Client: A tyrosine stands out at this site, with lysines and a patch of leucines nearby. The target is a polyhydroxyalkanoic acid system protein from Pseudobdellovibrionaceae: MLAYVSEKGDSQMPKISIDYPTSHGVTDTYSKLKDFFEKTDEIKKYDSKVQCTFNDSAHSCDLKGSQFKGDFKVKEAAGGSQITINIDLPFLLTPLKGTIQDSLQKMLKKHVG

The starting design is a 74-residue minibinder: MSLEERIEKFIKKIKKYAKSGGASPELETIYERAKFILGFAIEAEEEGDEEVLEKLEEIFEILEKKFEILKKNN

Backbone model:
């Protein structure tokens, strides 16, 4: 069954998964993230080919760069909302997994709160 | 020579090789990875983050080897 093989292949790629709670509501949080990914040079200094495909009604985005792919989603949570970010990296970048995760969390703190 | 300077020189070598007729999808992948890690090298050197610099060194050495192999196969 091809689905099982795909799951096995996914387990060999380094994956970053972040859950980030915020006190802002879903729409406000999504708007801040959309502005960040559309307009900031902070990501482009690492990867100038990042493309974002936003789904405004789902408060989500698919991300595709030269060196990664991923997504973010914003959902309601008790204190406001929660951001979930998933990033798949090439195997060669495995040593940077923690560094990239830390950079993303810093960016979320700076741009969302 | 700092890691940042070494990566910048490597990127220049890749650009020269591409212009001399060596351009390829494989070379583009090496180029984009070098640019990606350059961003982290600049930040890590600024912060004095030796652990990150060590990780970047490992990745950079692999990229250098991939470029040499690519040239031999061309």
């Amino acid at each position: 069954m091809l689905a099982y093989v795909s799951e096995k292949g996914d387990s060999q790629m380094p994956k970053i998964s972040i859950d980030y709670p915020t006190s802002h509501g879903v729409t406000d949080t999504y708007s801040k993230l959309k502005d960040f990914f559309e307009k900031t040079d902070e990501i482009k200094k690492y990867d100038s080919k990042v493309q974002c495909t936003f789904n405004d009604s789902a408060h989500s985005c698919d991300l595709k760069g030269s060196q990664f792919k991923g997504d973010f989603k914003v959902k309601e949570a008790a204190g406001g909302s929660q951001i979930t970010i998933n990033i798949d990296l090439p195997f060669l970048l495995t040593p940077l997994k923690g560094t990239i995760q830390d950079s993303l969390q810093k960016m979320l703190k700076k741009h969302v709160g | 020579m700092s890691l940042e300077e070494r990566i910048e020189k490597f990127i220049k070598k890749i650009k020269k090789y591409a212009k001399s007729g060596g351009a390829s999808p494989e070379l583009e992948t090496i180029y984009e990875r070098a640019k990606f890690i350059l961003g982290f090298a600049i930040e890590a050197e600024e912060e004095g983050d030796e652990e990150v610099l060590e990780k970047l060194e490992e990745i950079f050495e692999i990229l250098e080897k991939k470029f040499e192999i690519l040239k031999k196969n061309n």

How do they fit together?

Consultant: Every structure here is modelled, and every binding outcome is a prediction rather than a measurement. The binder's second helix faces that tyrosine, target Y46, along with the target's loop residues K49, S66 and Q67. Its third helix lies against a largely nonpolar helical stretch of the target, including L92, L93, P95 and L96.

Client: The first round is I59T, in the binder's third helix, where the isoleucine rests against target L92, L93, P95 and L96. What happens?

Consultant: The design ranks lower. Threonine reaches only L96, and binder K55 loses its contact with target P95. A smaller, more polar side chain probably covers this greasy patch poorly.

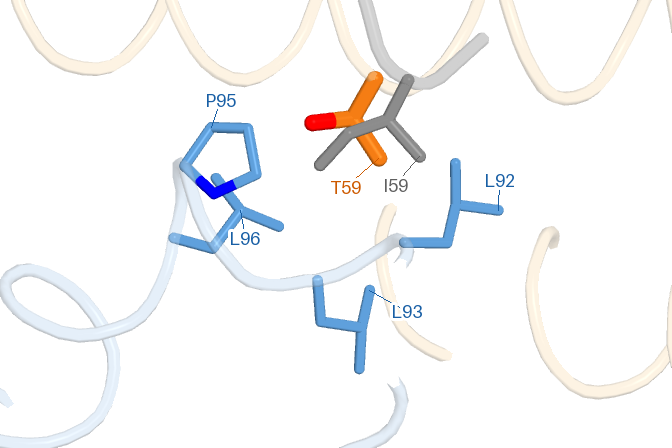
I59T beside target L92, L93, P95 and L96, with the old side chain gray, the new one orange and target residues blue. Dashes in these pictures mark polar contacts in a single prediction; a bond that most other predictions lack is treated as absent in the text.

Client: Back on the starting design, what about E32K, F36Q and K55E? E32 touches target S66 and forms a salt bridge with K49, F36 nestles among target Y46, Q67, L93 and I100, and K55 meets target P95.

Consultant: By the model, this variant is far less likely to bind. It has no reliable placement, so its contacts are unknown. Putting a positive charge near K49 and removing an aromatic ring are both plausible causes.

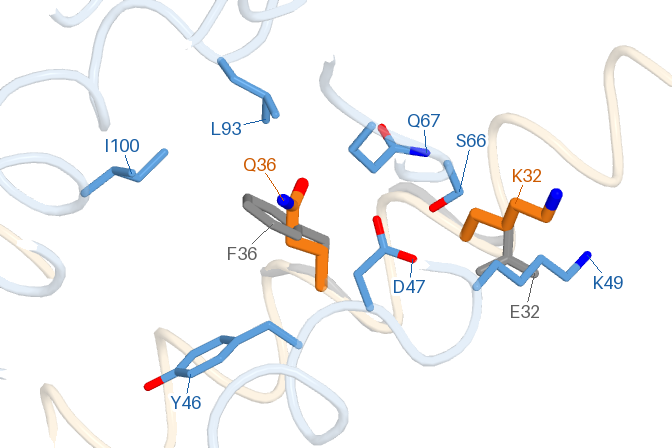
F36Q and E32K overlaid on the earlier pose, near target Y46, K49, Q67 and I100.

Client: And T29R, E43D and I59A? In the second helix, T29 grazes target Q67 and E43 hydrogen-bonds to target Y46, while I59 covers the leucine patch from the third.

Consultant: The predicted effect is negative, so the starting design remains the current lead. R29 still only grazes Q67, and D43 keeps the hydrogen bond while adding a salt bridge to target K45. However, A59 makes no lasting contact, and binder I62 and L63 lose target L92. The lost nonpolar packing seems to outweigh the new charge pair.

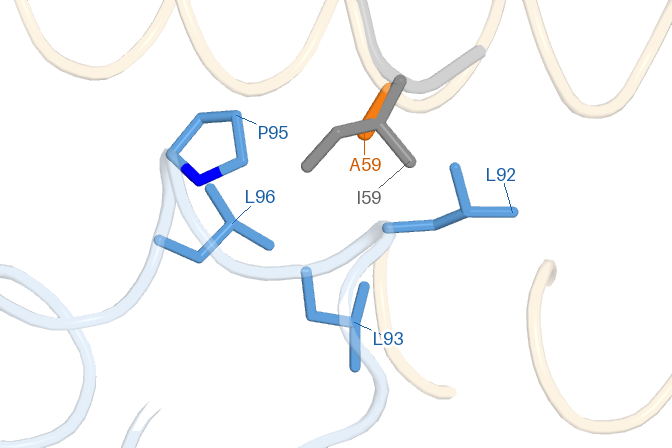
I59A with target L92, L93, P95 and L96.

Client: Next come L27V, E32D and I62T. L27, in the second helix, has no regular target partner, E32 pairs with target K49, and I62, in the third, touches target L92.

Consultant: This one ranks higher and becomes the current lead. D32 keeps the salt bridge and the contact with target S66, T62 still meets L92, and V27 stays off the interface. Binder L63 loses L92. These contacts don't explain the gain, and no single mutation can be credited.

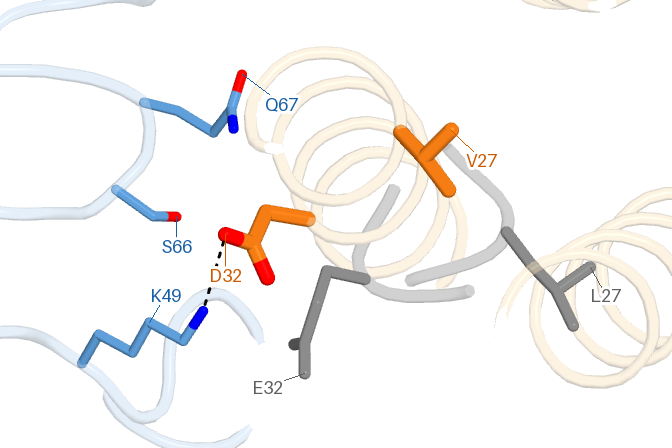
E32D and L27V, shown with target K49, S66 and Q67.

Client: What does G39Q do? That second-helix glycine hardly reaches target K45 and Y46.

Consultant: The modelled interaction gets stronger, and the mutation is carried forward. Glutamine lies against both residues, and binder E43 gains packing against Y46. A side chain here probably fills space that glycine leaves empty, and it may steady the helix too.

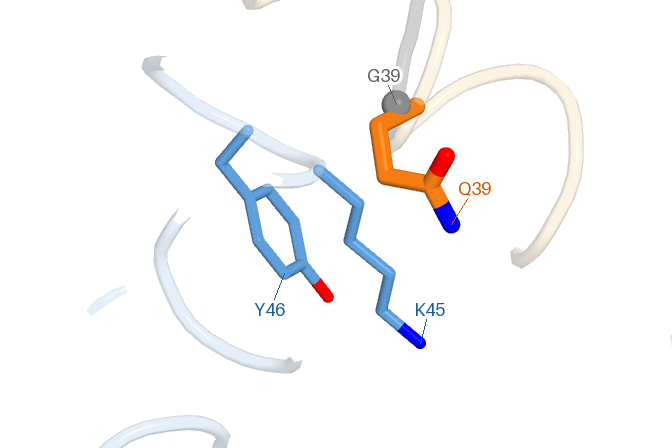
G39Q next to target K45 and Y46.

Client: Suppose that glutamine, now against target K45 and Y46, is trimmed by Q39A.

Consultant: The ranking is about the same, so Q39 stays. Alanine touches only Y46, which suggests that reaching K45 matters less than meeting the tyrosine or replacing a flexible glycine.

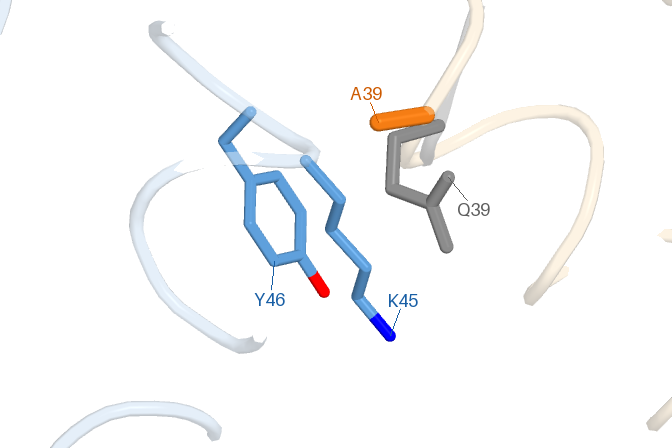
Q39A next to target K45 and Y46.

Client: How about E47D, further along the second helix, where the glutamate has no consistent contact with the target?

Consultant: The predicted effect is neutral, and E47 is retained. Aspartate finds no partner either, as seems reasonable for a conservative swap away from the interface.

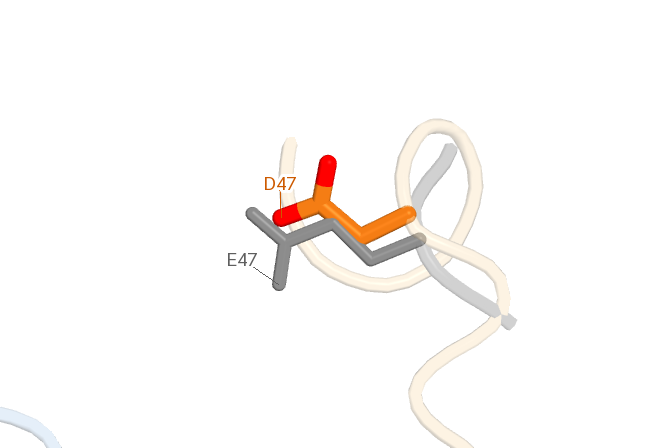
E47D, with no target residue close enough to draw.

Client: Another round tries Q39K, again replacing the glutamine that meets target K45 and Y46.

Consultant: That is expected to hurt, so it is dropped. Lysine touches the same residues, but it brings a positive charge beside K45. Repulsion would explain why neutral glutamine and alanine both fare better.

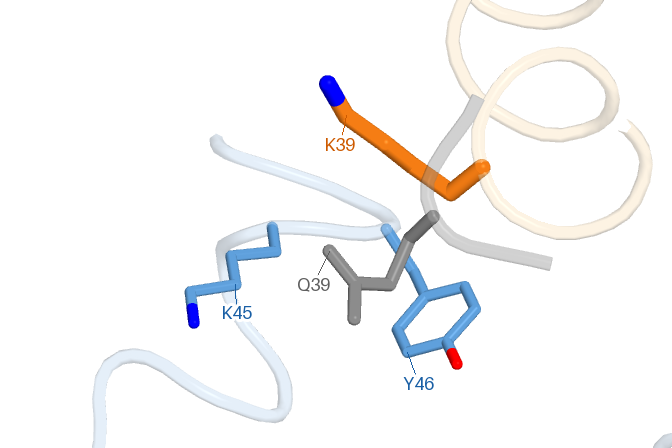
Q39K alongside target K45 and Y46.

Client: What about F36H with F40Y? Both are in the second helix and contact target Y46 and I100, with F36 also on Q67 and L93, and F40 on T99.

Consultant: The pair ranks far lower and is set aside. No dependable bound arrangement emerges. Both replacements keep a ring but add polar atoms, which may be costly to bury against this surface. Their separate effects can't be told apart.

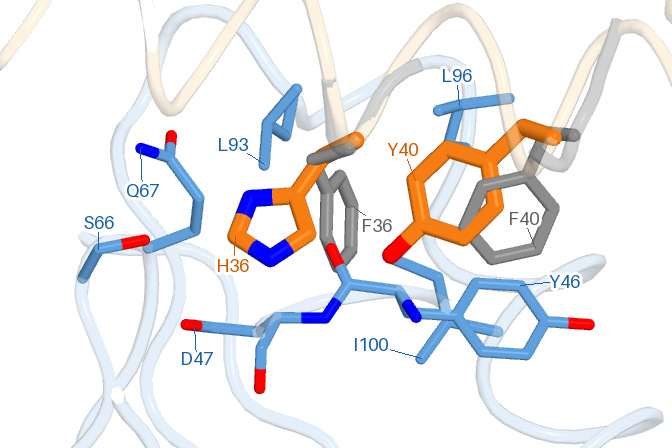
F36H and F40Y superimposed on the earlier pose, among target Y46, Q67, L93, L96 and I100.

Client: Then A34T and L56V? A34, in the second helix, is off the interface, and L56, in the third, leans on target L96.

Consultant: Together they are expected to help, and both join the current lead. V56 still meets L96, while T34 stays clear of the target. Binder F40 now reaches L96 as well, and binder R33 loses a contact with target L92. The smaller valine may let the nonpolar surfaces settle together, though neither mutation is tested alone.

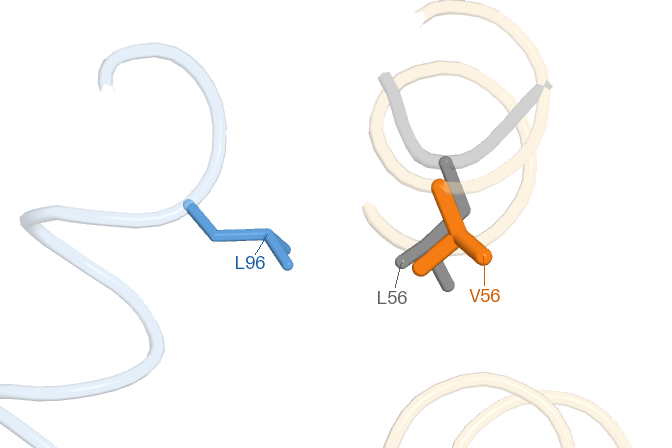
L56V beside target L96.

Client: F40 now touches target Y46, L96, T99 and I100. How does F40I fare?

Consultant: The modelled interaction is essentially unchanged, and F40 stays. Isoleucine keeps only Y46 and L96, so a bulky nonpolar side chain appears sufficient here, even without a ring.

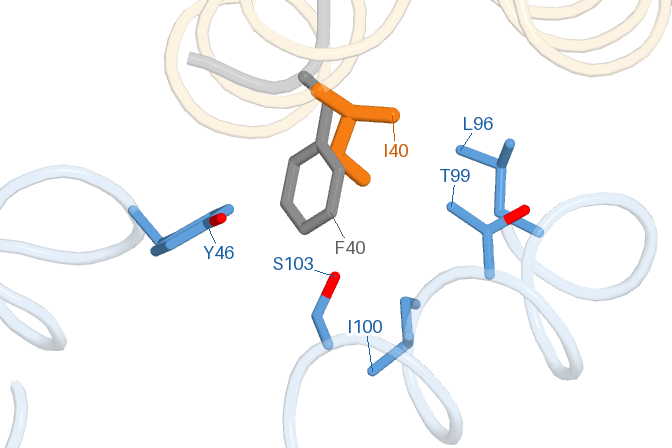
F40I among target Y46, L96, T99, I100 and S103.

Client: What follows from D32N and V56M? D32 touches target S66 and bridges to K49, while V56 sits on target L96.

Consultant: The modelled interaction gets much weaker, so neither is kept. N32 retains S66 but loses K49, and M56 still touches L96. Elsewhere, binder E43 loses the salt bridge it has with target K45 in the current lead, V52 loses target T99, and I59 loses target L93. The missing negative charge is a likely cause, although the longer methionine could also disturb the fit.

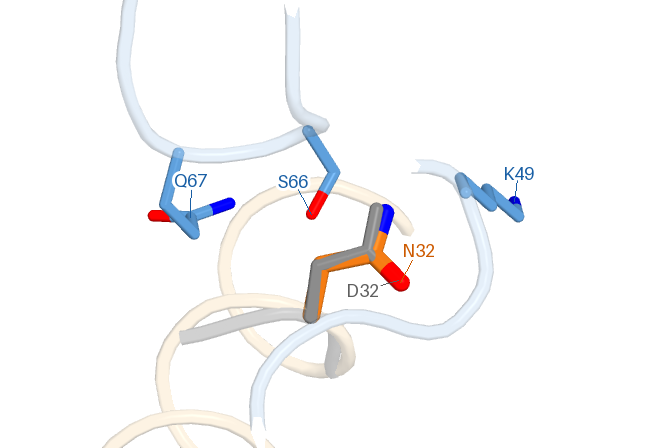
D32N with target K49, S66 and Q67.

Client: Consider F36D with E43R. F36 lies among target Y46, Q67, L93 and I100, and E43 bonds to target K45 and Y46.

Consultant: Binding becomes far less likely, by the model, and the current lead stands. The binder can't be placed with confidence. Presumably aspartate puts a charge into a mostly nonpolar pocket while arginine repels K45, and either could do the damage.

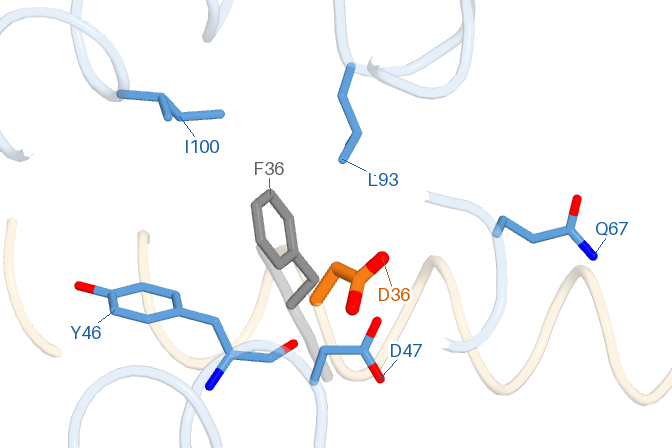
F36D mapped onto the earlier pose, near target Y46, Q67, L93 and I100.

Client: And R33Q alone? This second-helix arginine rests against the target's loop residues Q67 and P90.

Consultant: It ranks about level, so R33 remains. Glutamine gives up P90, but it touches target L92 and both packs against Q67 and hydrogen-bonds to it. The positive charge looks dispensable here.

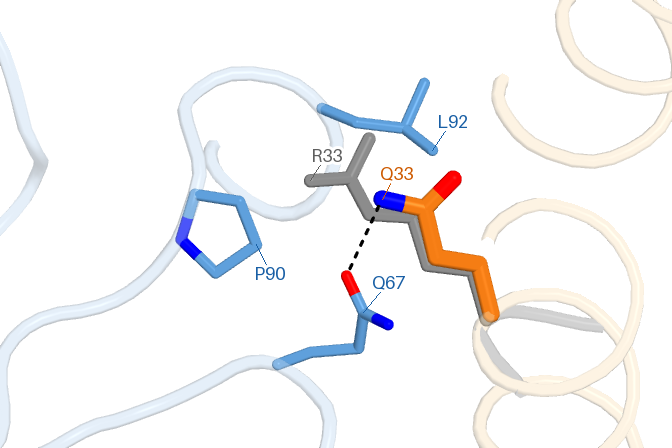
R33Q near target Q67, P90 and L92.

Client: What of D32Y and V52Y? D32 pairs with target K49, and V52, in the third helix, meets target T99.

Consultant: The predicted effect is negative, and both are left behind. Y32 lies against target K49 and S66 without a salt bridge. Y52 reaches target L96 as well as T99, and binder R33 gains target L92, but binder V56 loses L96 and E43 loses its bridge to target K45. Added bulk apparently fails to make up for lost charge pairing.

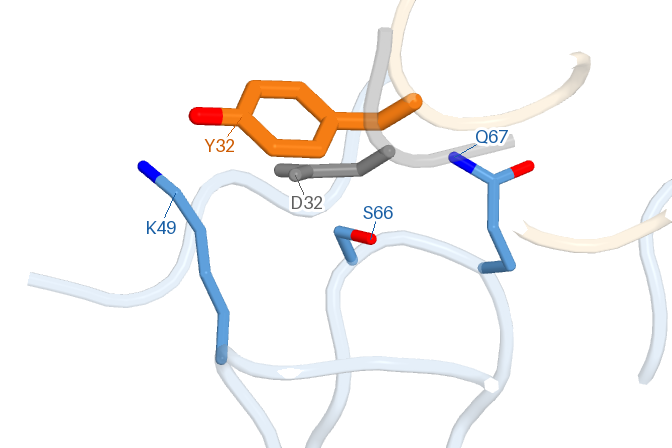
D32Y with target K49, S66 and Q67.

Client: How about D32S, V52I and K55E? D32 bridges to target K49, V52 touches target T99, and K55 rests on target P95.

Consultant: That combination ranks far lower. S32 merely brushes target S66 and Q67. I52 keeps T99, E55 keeps P95 and adds a hydrogen bond to T99, and binder E58 gains P95. Losing the K49 salt bridge again fits the result, though the other mutations may contribute.

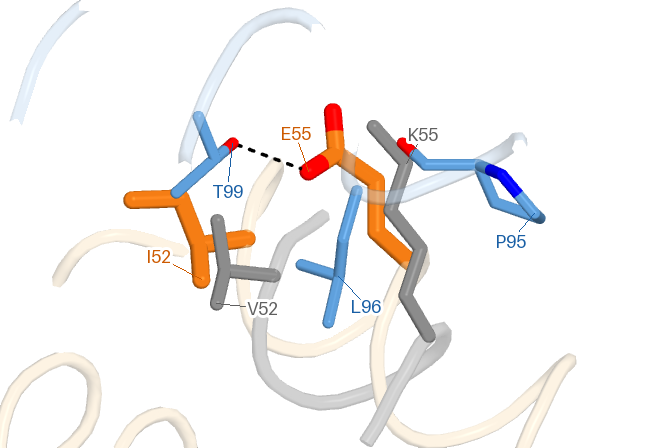
K55E and V52I beside target P95, L96 and T99.

Client: Which design comes out best overall?

Consultant: The one carrying L27V, E32D, A34T, G39Q, L56V and I62T. It ranks far higher than the start, and its interface is predicted with confidence: MSLEERIEKFIKKIKKYAKSGGASPEVETIYDRTKFILQFAIEAEEEGDEEVLEKVEEIFETLEKKFEILKKNN

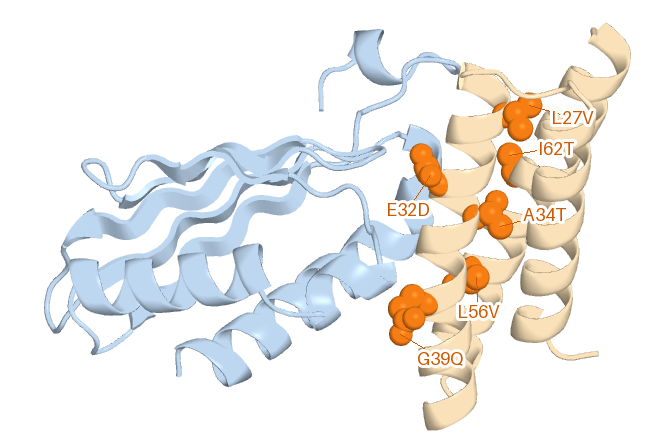
The final complex, with the target pale blue, the binder pale orange and side chains that differ from the start as orange spheres.

Client: So what does this target want from a binder?

Consultant: The predictions favor a nonpolar core with acidic residues at its edges. Binder F36 and a bulky hydrophobe at 40, phenylalanine or isoleucine, sit between target Y46 and the leucine patch. Binder I59 covers that patch, with V56 beside it on target L96. At the edges, binder E28 and an acid at 32 pair with target K49, while binder E43 engages target K45 and Y46. Binder position 39 does best with a neutral side chain, glutamine or alanine, against the tyrosine, and position 33 accepts arginine or glutamine.

On the binder, the predictions argue against glycine or lysine at 39 and a small or polar residue at 59. They also disfavor polar replacements at 36 and losing the acid at 32, though those lessons come from combined mutations. Extra contacts elsewhere are not expected to compensate for giving up the core packing or the charge pairs.